Student: How does a nanobody grip a mostly helical surface where acidic side chains lie among lysines, glutamines and only small nonpolar patches? That is the problem this site poses on soluble cytochrome b562 from Bowmanella.

The target sequence is: MCNKWLKQGLCAVLMVSATSALADARPDHYQGQQADSLEQAMTNLVSYNAKLKTVLAKSSLSLEDMAHIHELTYSLENALQRLDVELDSLAATLEEVHIGSEKAQSEQVKSQGQKYLKHAETLLQSGR

The starting nanobody is: EVQLVESGGGLVQAGGSLRLSCVASGISIKGKNLAWYRQPPGNERDWVATIDIWGTTYADSVKGRFTVSRDNAKNTLYLQMNSLEPEDTATYYCWDARNKIWGQGTLVTVSS

Backbone model:
């Protein structure tokens, strides 16, 4: 009856993956949601992790669920790849501060130190 | 192994221009933090400019005269130096902060 279908139907409603596939049916190799900044990467991680969490909460995973998870991983990978680049850049900038401080290069230390703090603070605010 | 090789240095008259190149191997420069430094004769190595994912920054002494850029397809970092002054005379180095690797340097001499 409908009540059993509605309990199983929350799982069937999660078949919205077919609707997502229709919306993104461009065949040019599904690339997932892009992340062109640190802020976008963090936003994408939050939203796509929530979607992944919902699918994984099911007691069993259908082939349609597997396809949906597969698509989610592209967007998550893009976000993680951006974070990797952002962290690498922070570490490199901090090394410039380190080298400049060893040589008493005040202009370098101030310029790169302020850049480090600006982008590090963005990361900390976004990770809240 | 990661290597950086500078070239394009030479003798130039004051007011002139020169473009330095830094060819990287063993690493892709795309999205990396790379910098130019210079060491005037008898002096310490000074920071000149940095390029990273957020843009470019310059020491005050070169702002408006020097431009750093990169060509990812050629894996090459550039320093375009315009309106050169005798005080720009130095050995110029490129530097990879993450791998902590210096190039060998290229000498620029600006005559008055």

Tutor: It has to accommodate both kinds of charge while finding something to pack against. All structures here are predicted, and every verdict on binding is computed from them rather than measured. Each candidate is built on the template, the best design so far. Numbering is sequential along each chain, not an antibody scheme. Substitutions are always in the binder, and the partners they touch are the target's.

Student: What happens with D52->N/A97->M?

Tutor: D52 in the binder's CDR2 forms a salt bridge with target K115, and A97 in CDR3 rests against A92 and E95. Predicted affinity falls sharply. No reliable pose emerges, so the cause could be the lost charge, crowding by methionine, or both.

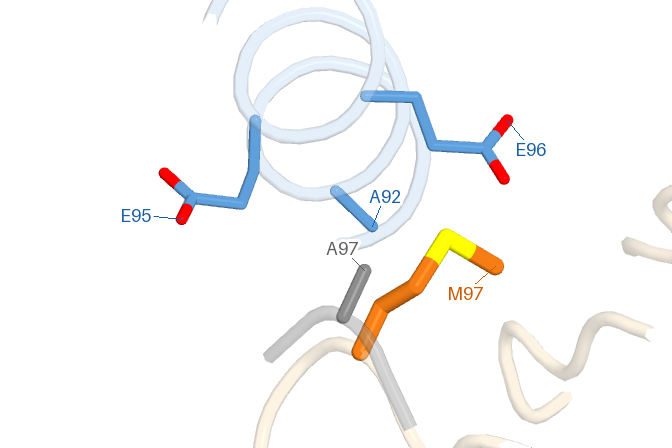
A97->M beside target A92, E95 and E96, with the old side chain gray, the new one orange and target residues blue. Only one of the repeated predictions is pictured each time, with dashes for its possible hydrogen bonds; the text goes by what most predictions agree on, which may be fewer bonds.

Student: And I53->F/T57->W, both in CDR2?

Tutor: I53 lies against target V85, E86 and S89, while T57 hydrogen-bonds to Q112 and K115. This candidate ranks far worse and cannot be placed with confidence. The aromatic rings may be too bulky, though neither can be blamed alone.

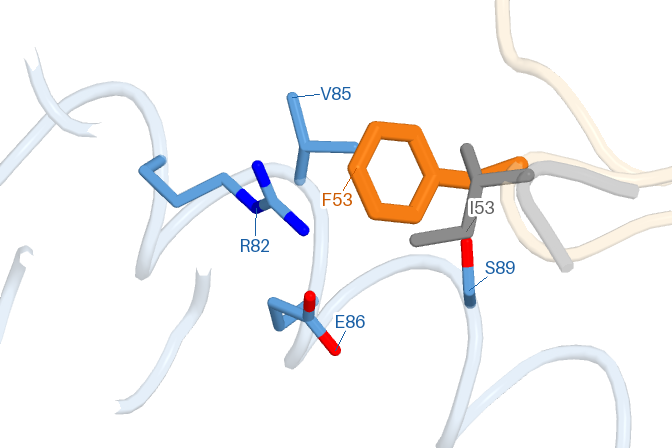
I53->F with target R82, V85, E86 and S89.

Student: How does I53->D/K100->H fare?

Tutor: It replaces that same isoleucine along with K100 in CDR3, which pairs with target E95. The calculation disfavors it. The pose is uncertain, but an acid near target E86 and a weaker positive charge near E95 would both plausibly suit this acidic helix poorly.

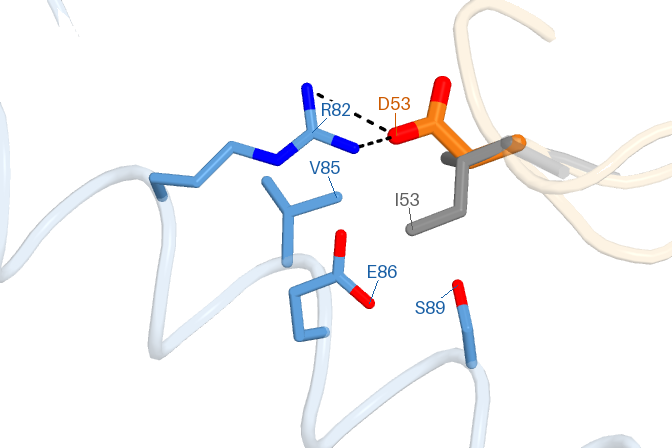
I53->D with target R82, V85, E86 and S89.

Student: What about A59->V alone?

Tutor: A59 in CDR2 only grazes target E107. Predicted affinity rises, and V59 enters the template. Valine now packs against E107, so its extra methyl groups probably fill a small gap. Even glutamate offers a short hydrocarbon stretch for packing.

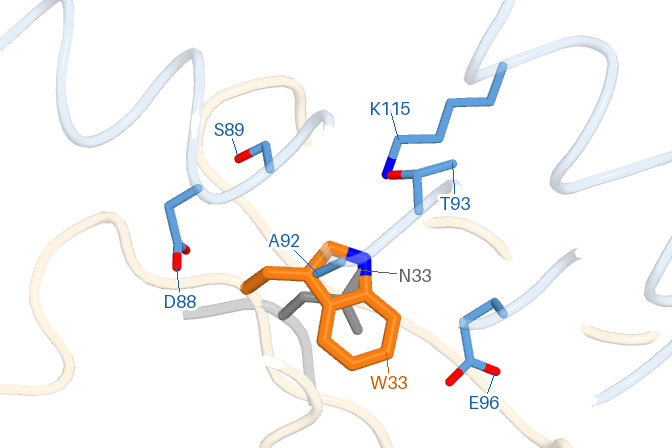
A59->V beside target E107.

Student: What does G31->N/T57->D do?

Tutor: G31 in CDR1 makes scant contact with target V85 and S89, and T57 has its hydrogen bonds to Q112 and K115. The pair ranks better, and both are carried forward. N31 settles against V85, while D57 keeps the Q112 bond and forms a salt bridge with K115. Elsewhere, binder E44 pairs with target K103, and binder W95 hydrogen-bonds to target E96. A second acid beside K115 plausibly helps, but the credit cannot be divided.

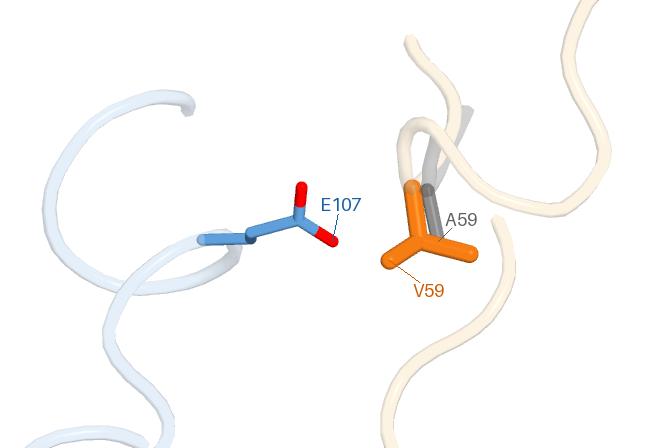

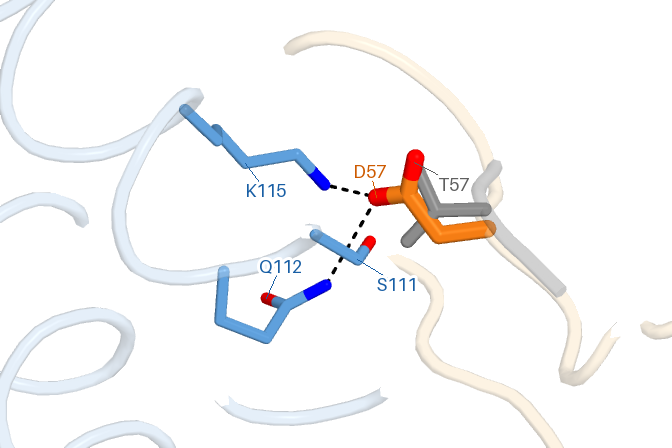

T57->D with target S111, Q112 and K115.

Student: How about W54->F/K100->F?

Tutor: W54 in CDR2 spans two target helices, touching S89, L90, K115 and H119 and hydrogen-bonding to E86 and H119. K100 hardly reaches E95 in this template. The candidate is strongly disfavored by the calculation. F54 still packs in the site and F100 meets E95, but the hydrogen bonds at position 54 vanish, as do some polar contacts elsewhere. Phenylalanine lacks tryptophan's ring NH, which may be part of the cost.

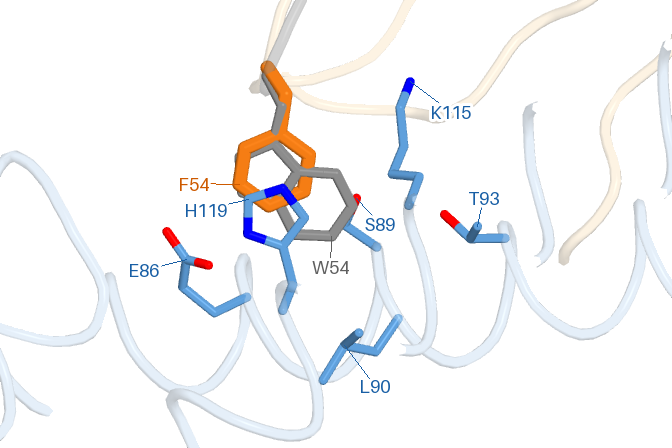
W54->F among target E86, S89, L90, K115 and H119.

Student: And K32->R/I53->P?

Tutor: K32 in CDR1 brushes target D88, and I53 covers V85, E86 and S89. Predicted affinity falls. R32 finds no lasting partner, P53 reaches only S89, and neighboring binder W54 loses its hydrogen bond to H119. Proline probably covers less surface and may reshape the loop.

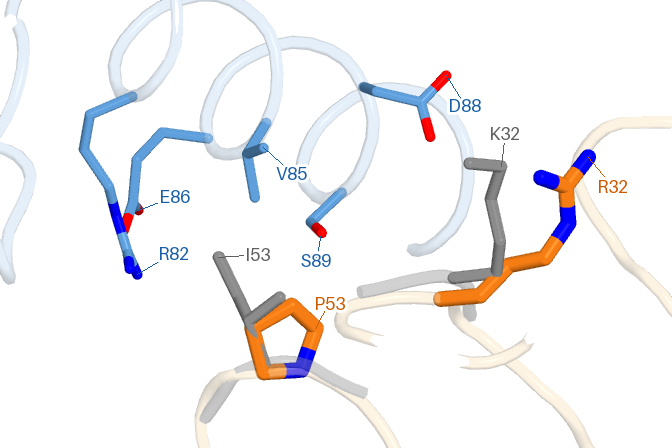
K32->R/I53->P with target V85, E86, D88 and S89.

Student: What comes of N33->D?

Tutor: N33 in CDR1 sits against target A92. The substitution ranks worse. D33 keeps that contact and adds a hydrogen bond to S89, but brings its charge close to target D88. Because the shape scarcely changes, repulsion is the likely explanation.

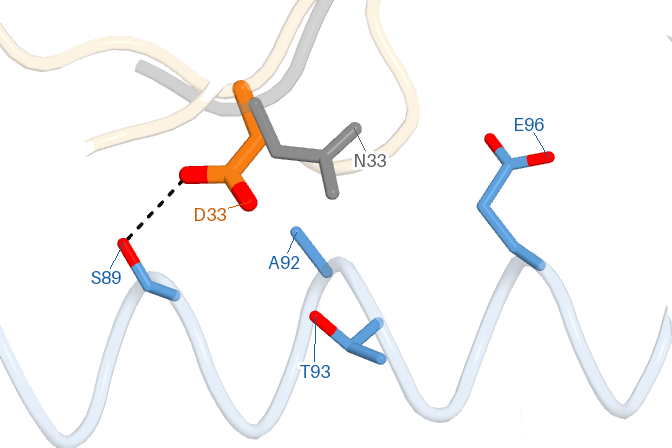
N33->D with target S89, A92, T93 and E96.

Student: Where does W54->A/R98->K land?

Tutor: W54 bridges the two helices, while R98 in CDR3 lies along target D88, A91 and A92 and forms a salt bridge with D88. There is a large fall in predicted affinity. K98 preserves the salt bridge, but A54 only skims K115, and binder I53 slips off E86 and S89. Losing the large ring is the likelier cause, although it is not isolated.

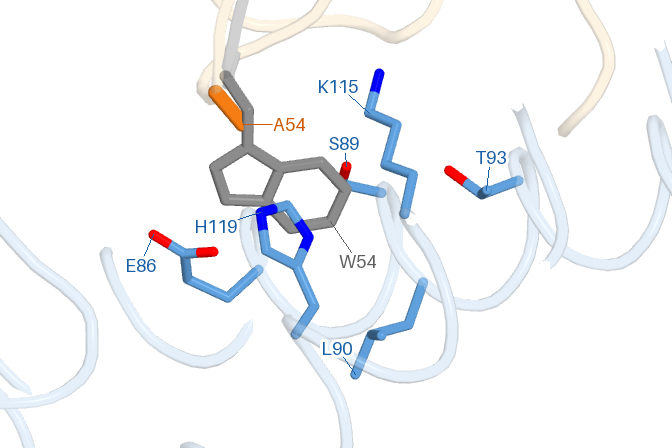
W54->A among target E86, S89, L90, K115 and H119.

Student: What about D52->F/D57->N?

Tutor: Both binder aspartates pair with target K115, and D57 also bonds to Q112. This ranks far worse, with no dependable pose. Removing both charges around the lysine could explain it, as could the bulk of phenylalanine.

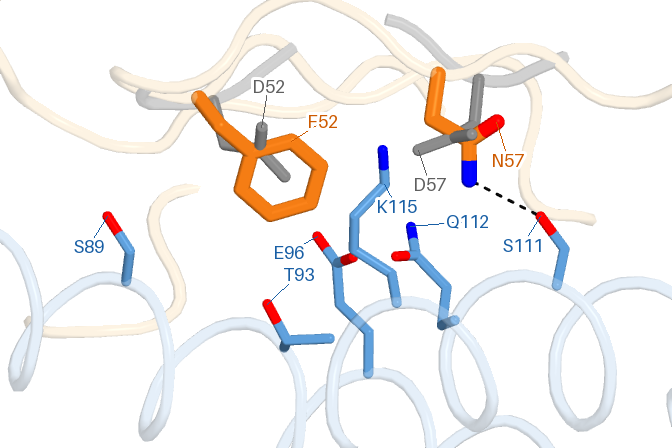
D52->F/D57->N with target S89, T93, Q112 and K115.

Student: And D57->L/R98->D?

Tutor: D57 holds target Q112 and K115, and R98 pairs with D88. Predicted affinity stays about level. L57 packs against S111 and Q112, while D98 sits near the like charge of D88. New packing may offset the electrostatic cost, and binder D52 remains available for K115. Neither of the replaced salt bridges seems indispensable.

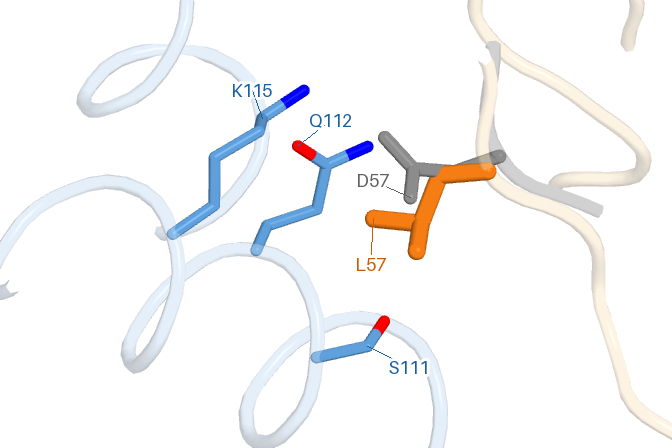
D57->L with target S111, Q112 and K115.

Student: What does D57->K do by itself?

Tutor: It replaces the same aspartate facing target Q112 and K115. The calculation disfavors it heavily and yields no trustworthy pose. Putting a positive charge beside K115 probably turns attraction into repulsion, which leucine would not do.

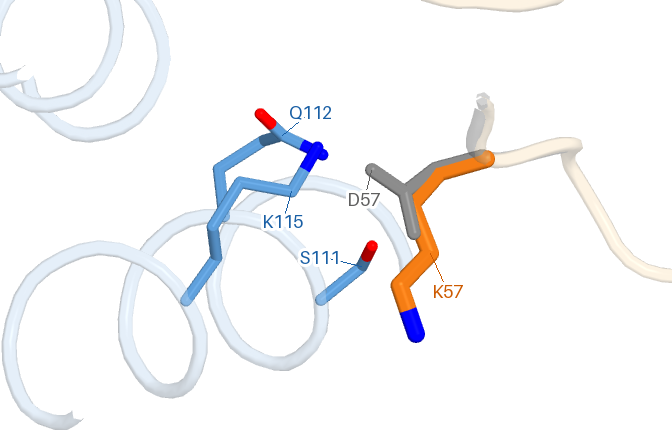
D57->K laid onto the template's pose, with target S111, Q112 and K115.

Student: How does D52->N/D57->N compare?

Tutor: The two acids that pair with target K115 become amides of similar size. Predicted affinity falls steeply. N52 makes only glancing contact with S89 and T93, while N57 bonds to S111 and touches K115. With shape preserved and both salt bridges gone, this suggests that the lysine needs negative charge nearby.

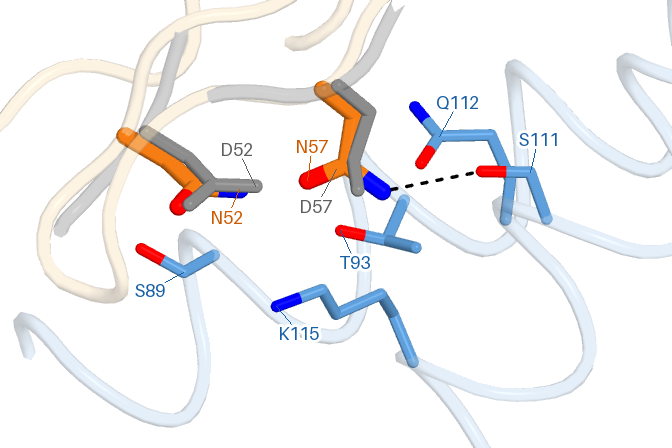
D52->N/D57->N with target S89, T93, S111 and K115.

Student: What happens with N33->L/R98->M?

Tutor: N33 touches target A92, and R98 contacts D88, A91 and A92. The ranking is essentially unchanged, so the template stays. L33 spreads over A92, T93 and E96, and M98 lies against D88 and A92 without a salt bridge. Nonpolar packing may make up for the missing charge pair.

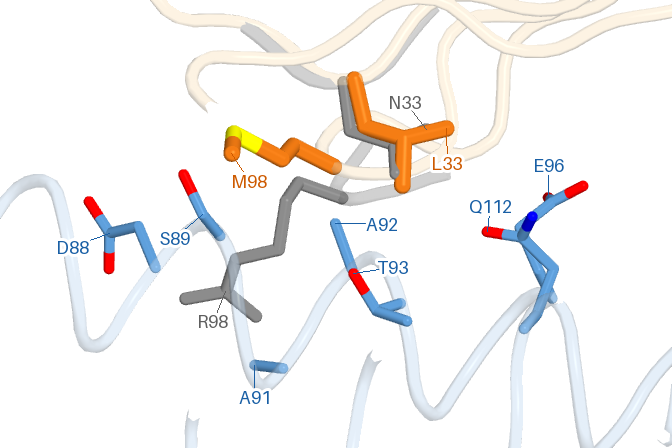
N33->L/R98->M with target D88, A91, A92, T93 and E96.

Student: And W54->D?

Tutor: The tryptophan hydrogen-bonds to target E86 and H119 and packs between the helices. This candidate ranks worse. D54 finds a salt bridge with target R82 but sits close to acidic E86. One new charge pair apparently cannot replace the ring's broad contact.

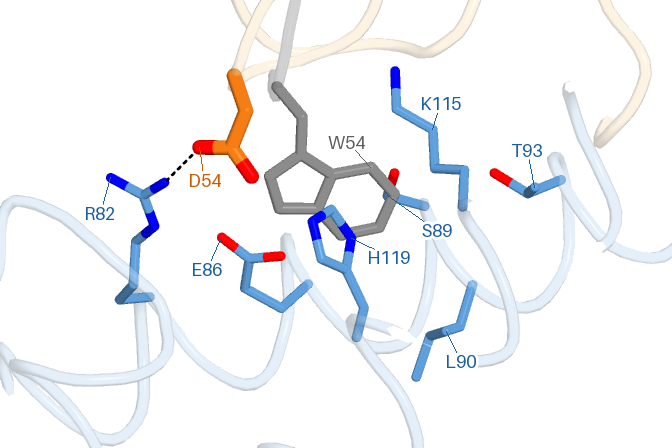
W54->D with target R82, E86, S89, K115 and H119.

Student: How about K32->R/W54->R?

Tutor: K32 has only its faint contact with target D88, while W54 reaches from E86 across to K115 and H119. The pair is strongly disfavored by the calculation. R32 again has no stable partner. R54 pairs with E86 and bonds to H119, yet gives up the packing against S89, L90 and K115. That loss may outweigh its polar contacts.

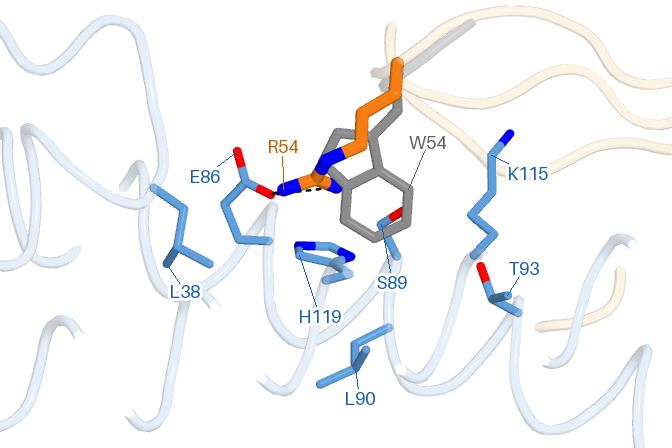
W54->R among target E86, S89, L90, K115 and H119.

Student: What does N33->V/R98->N give?

Tutor: N33 rests on target A92, and R98 touches A91 and A92 while pairing with D88. Predicted affinity rises, and both substitutions join the template. V33 packs against S89 and A92, and N98 keeps contact with A92 but has no salt bridge. Binder Y37, W47 and T50 gain packing with target I99, E107 and Q112, respectively. Compact, neutral side chains may let the whole face settle more snugly, though neither substitution is tested alone.

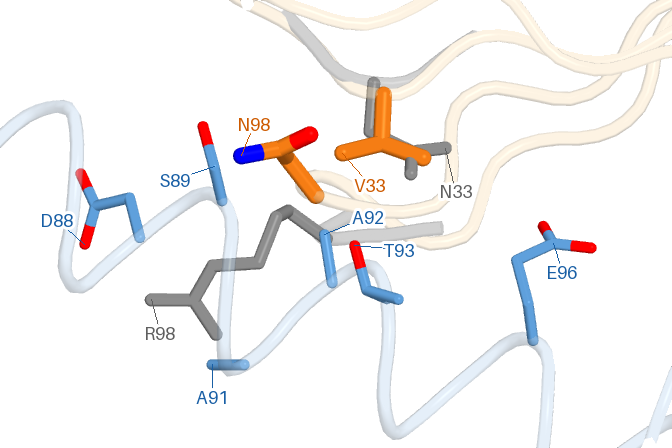
N33->V/R98->N with target D88, S89, A91 and A92.

Student: And D52->E/W54->Y?

Tutor: D52 pairs with target K115, and W54 now bonds to E86 while touching S89, L90, K115 and H119. The candidate ranks far worse. E52 keeps the salt bridge, and Y54 hydrogen-bonds to E86 and the backbone of target L38, but packs only against E86 and H119. Binder I53 also loses V85 and E86. The longer acid or the different ring may displace the loop, even though both changes look conservative.

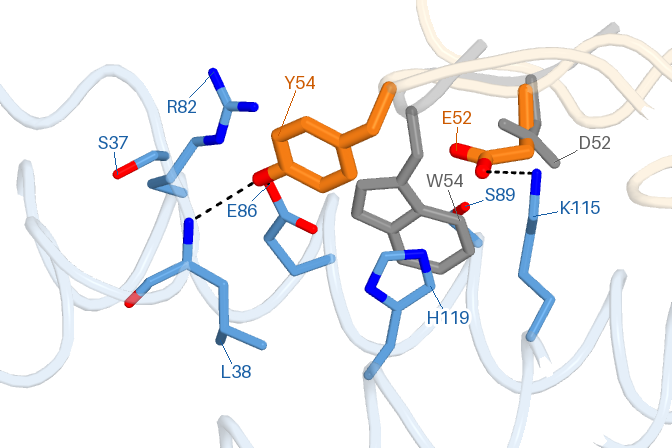
D52->E/W54->Y with target L38, E86, S89, K115 and H119.

Student: Which design is best overall?

Tutor: The one carrying G31->N/N33->V/T57->D/A59->V/R98->N. It ranks far better than the start, and its predicted interface is moderately confident.

Its sequence is: EVQLVESGGGLVQAGGSLRLSCVASGISIKNKVLAWYRQPPGNERDWVATIDIWGTDYVDSVKGRFTVSRDNAKNTLYLQMNSLEPEDTATYYCWDANNKIWGQGTLVTVSS

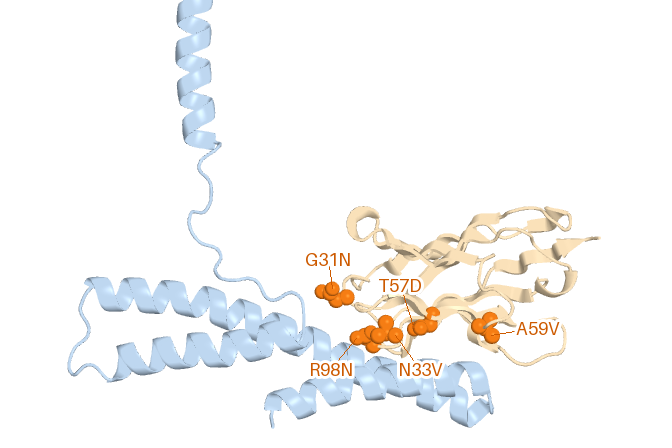
The whole final complex, with the target pale blue, the binder pale orange and side chains that differ from the start as orange spheres.

Student: So what does this target want from a binder?

Tutor: The predictions favor an interface centered on CDR2. That means tryptophan at binder position 54 to span the helices, isoleucine at 53 against target V85, E86 and S89, and negative charge facing target K115. Aspartates at 52 and 57 supply that charge, although leucine at 57 is tolerated in one pairing. Around this core they favor compact, neutral side chains: valine at 59 against target E107, valine at 33 together with asparagine at 98 around A92, and asparagine at 31 near V85, seen only alongside D57. Binder Y37, E44, W47 and W95 add contacts but are never varied, and K100 pairs with target E95.

The calculations argue against replacing binder W54 or I53, neutralizing both aspartates, putting lysine at 57, or placing an acid at 33. A new salt bridge or hydrogen bond is not enough to raise predicted affinity here when it comes at the expense of the central packing.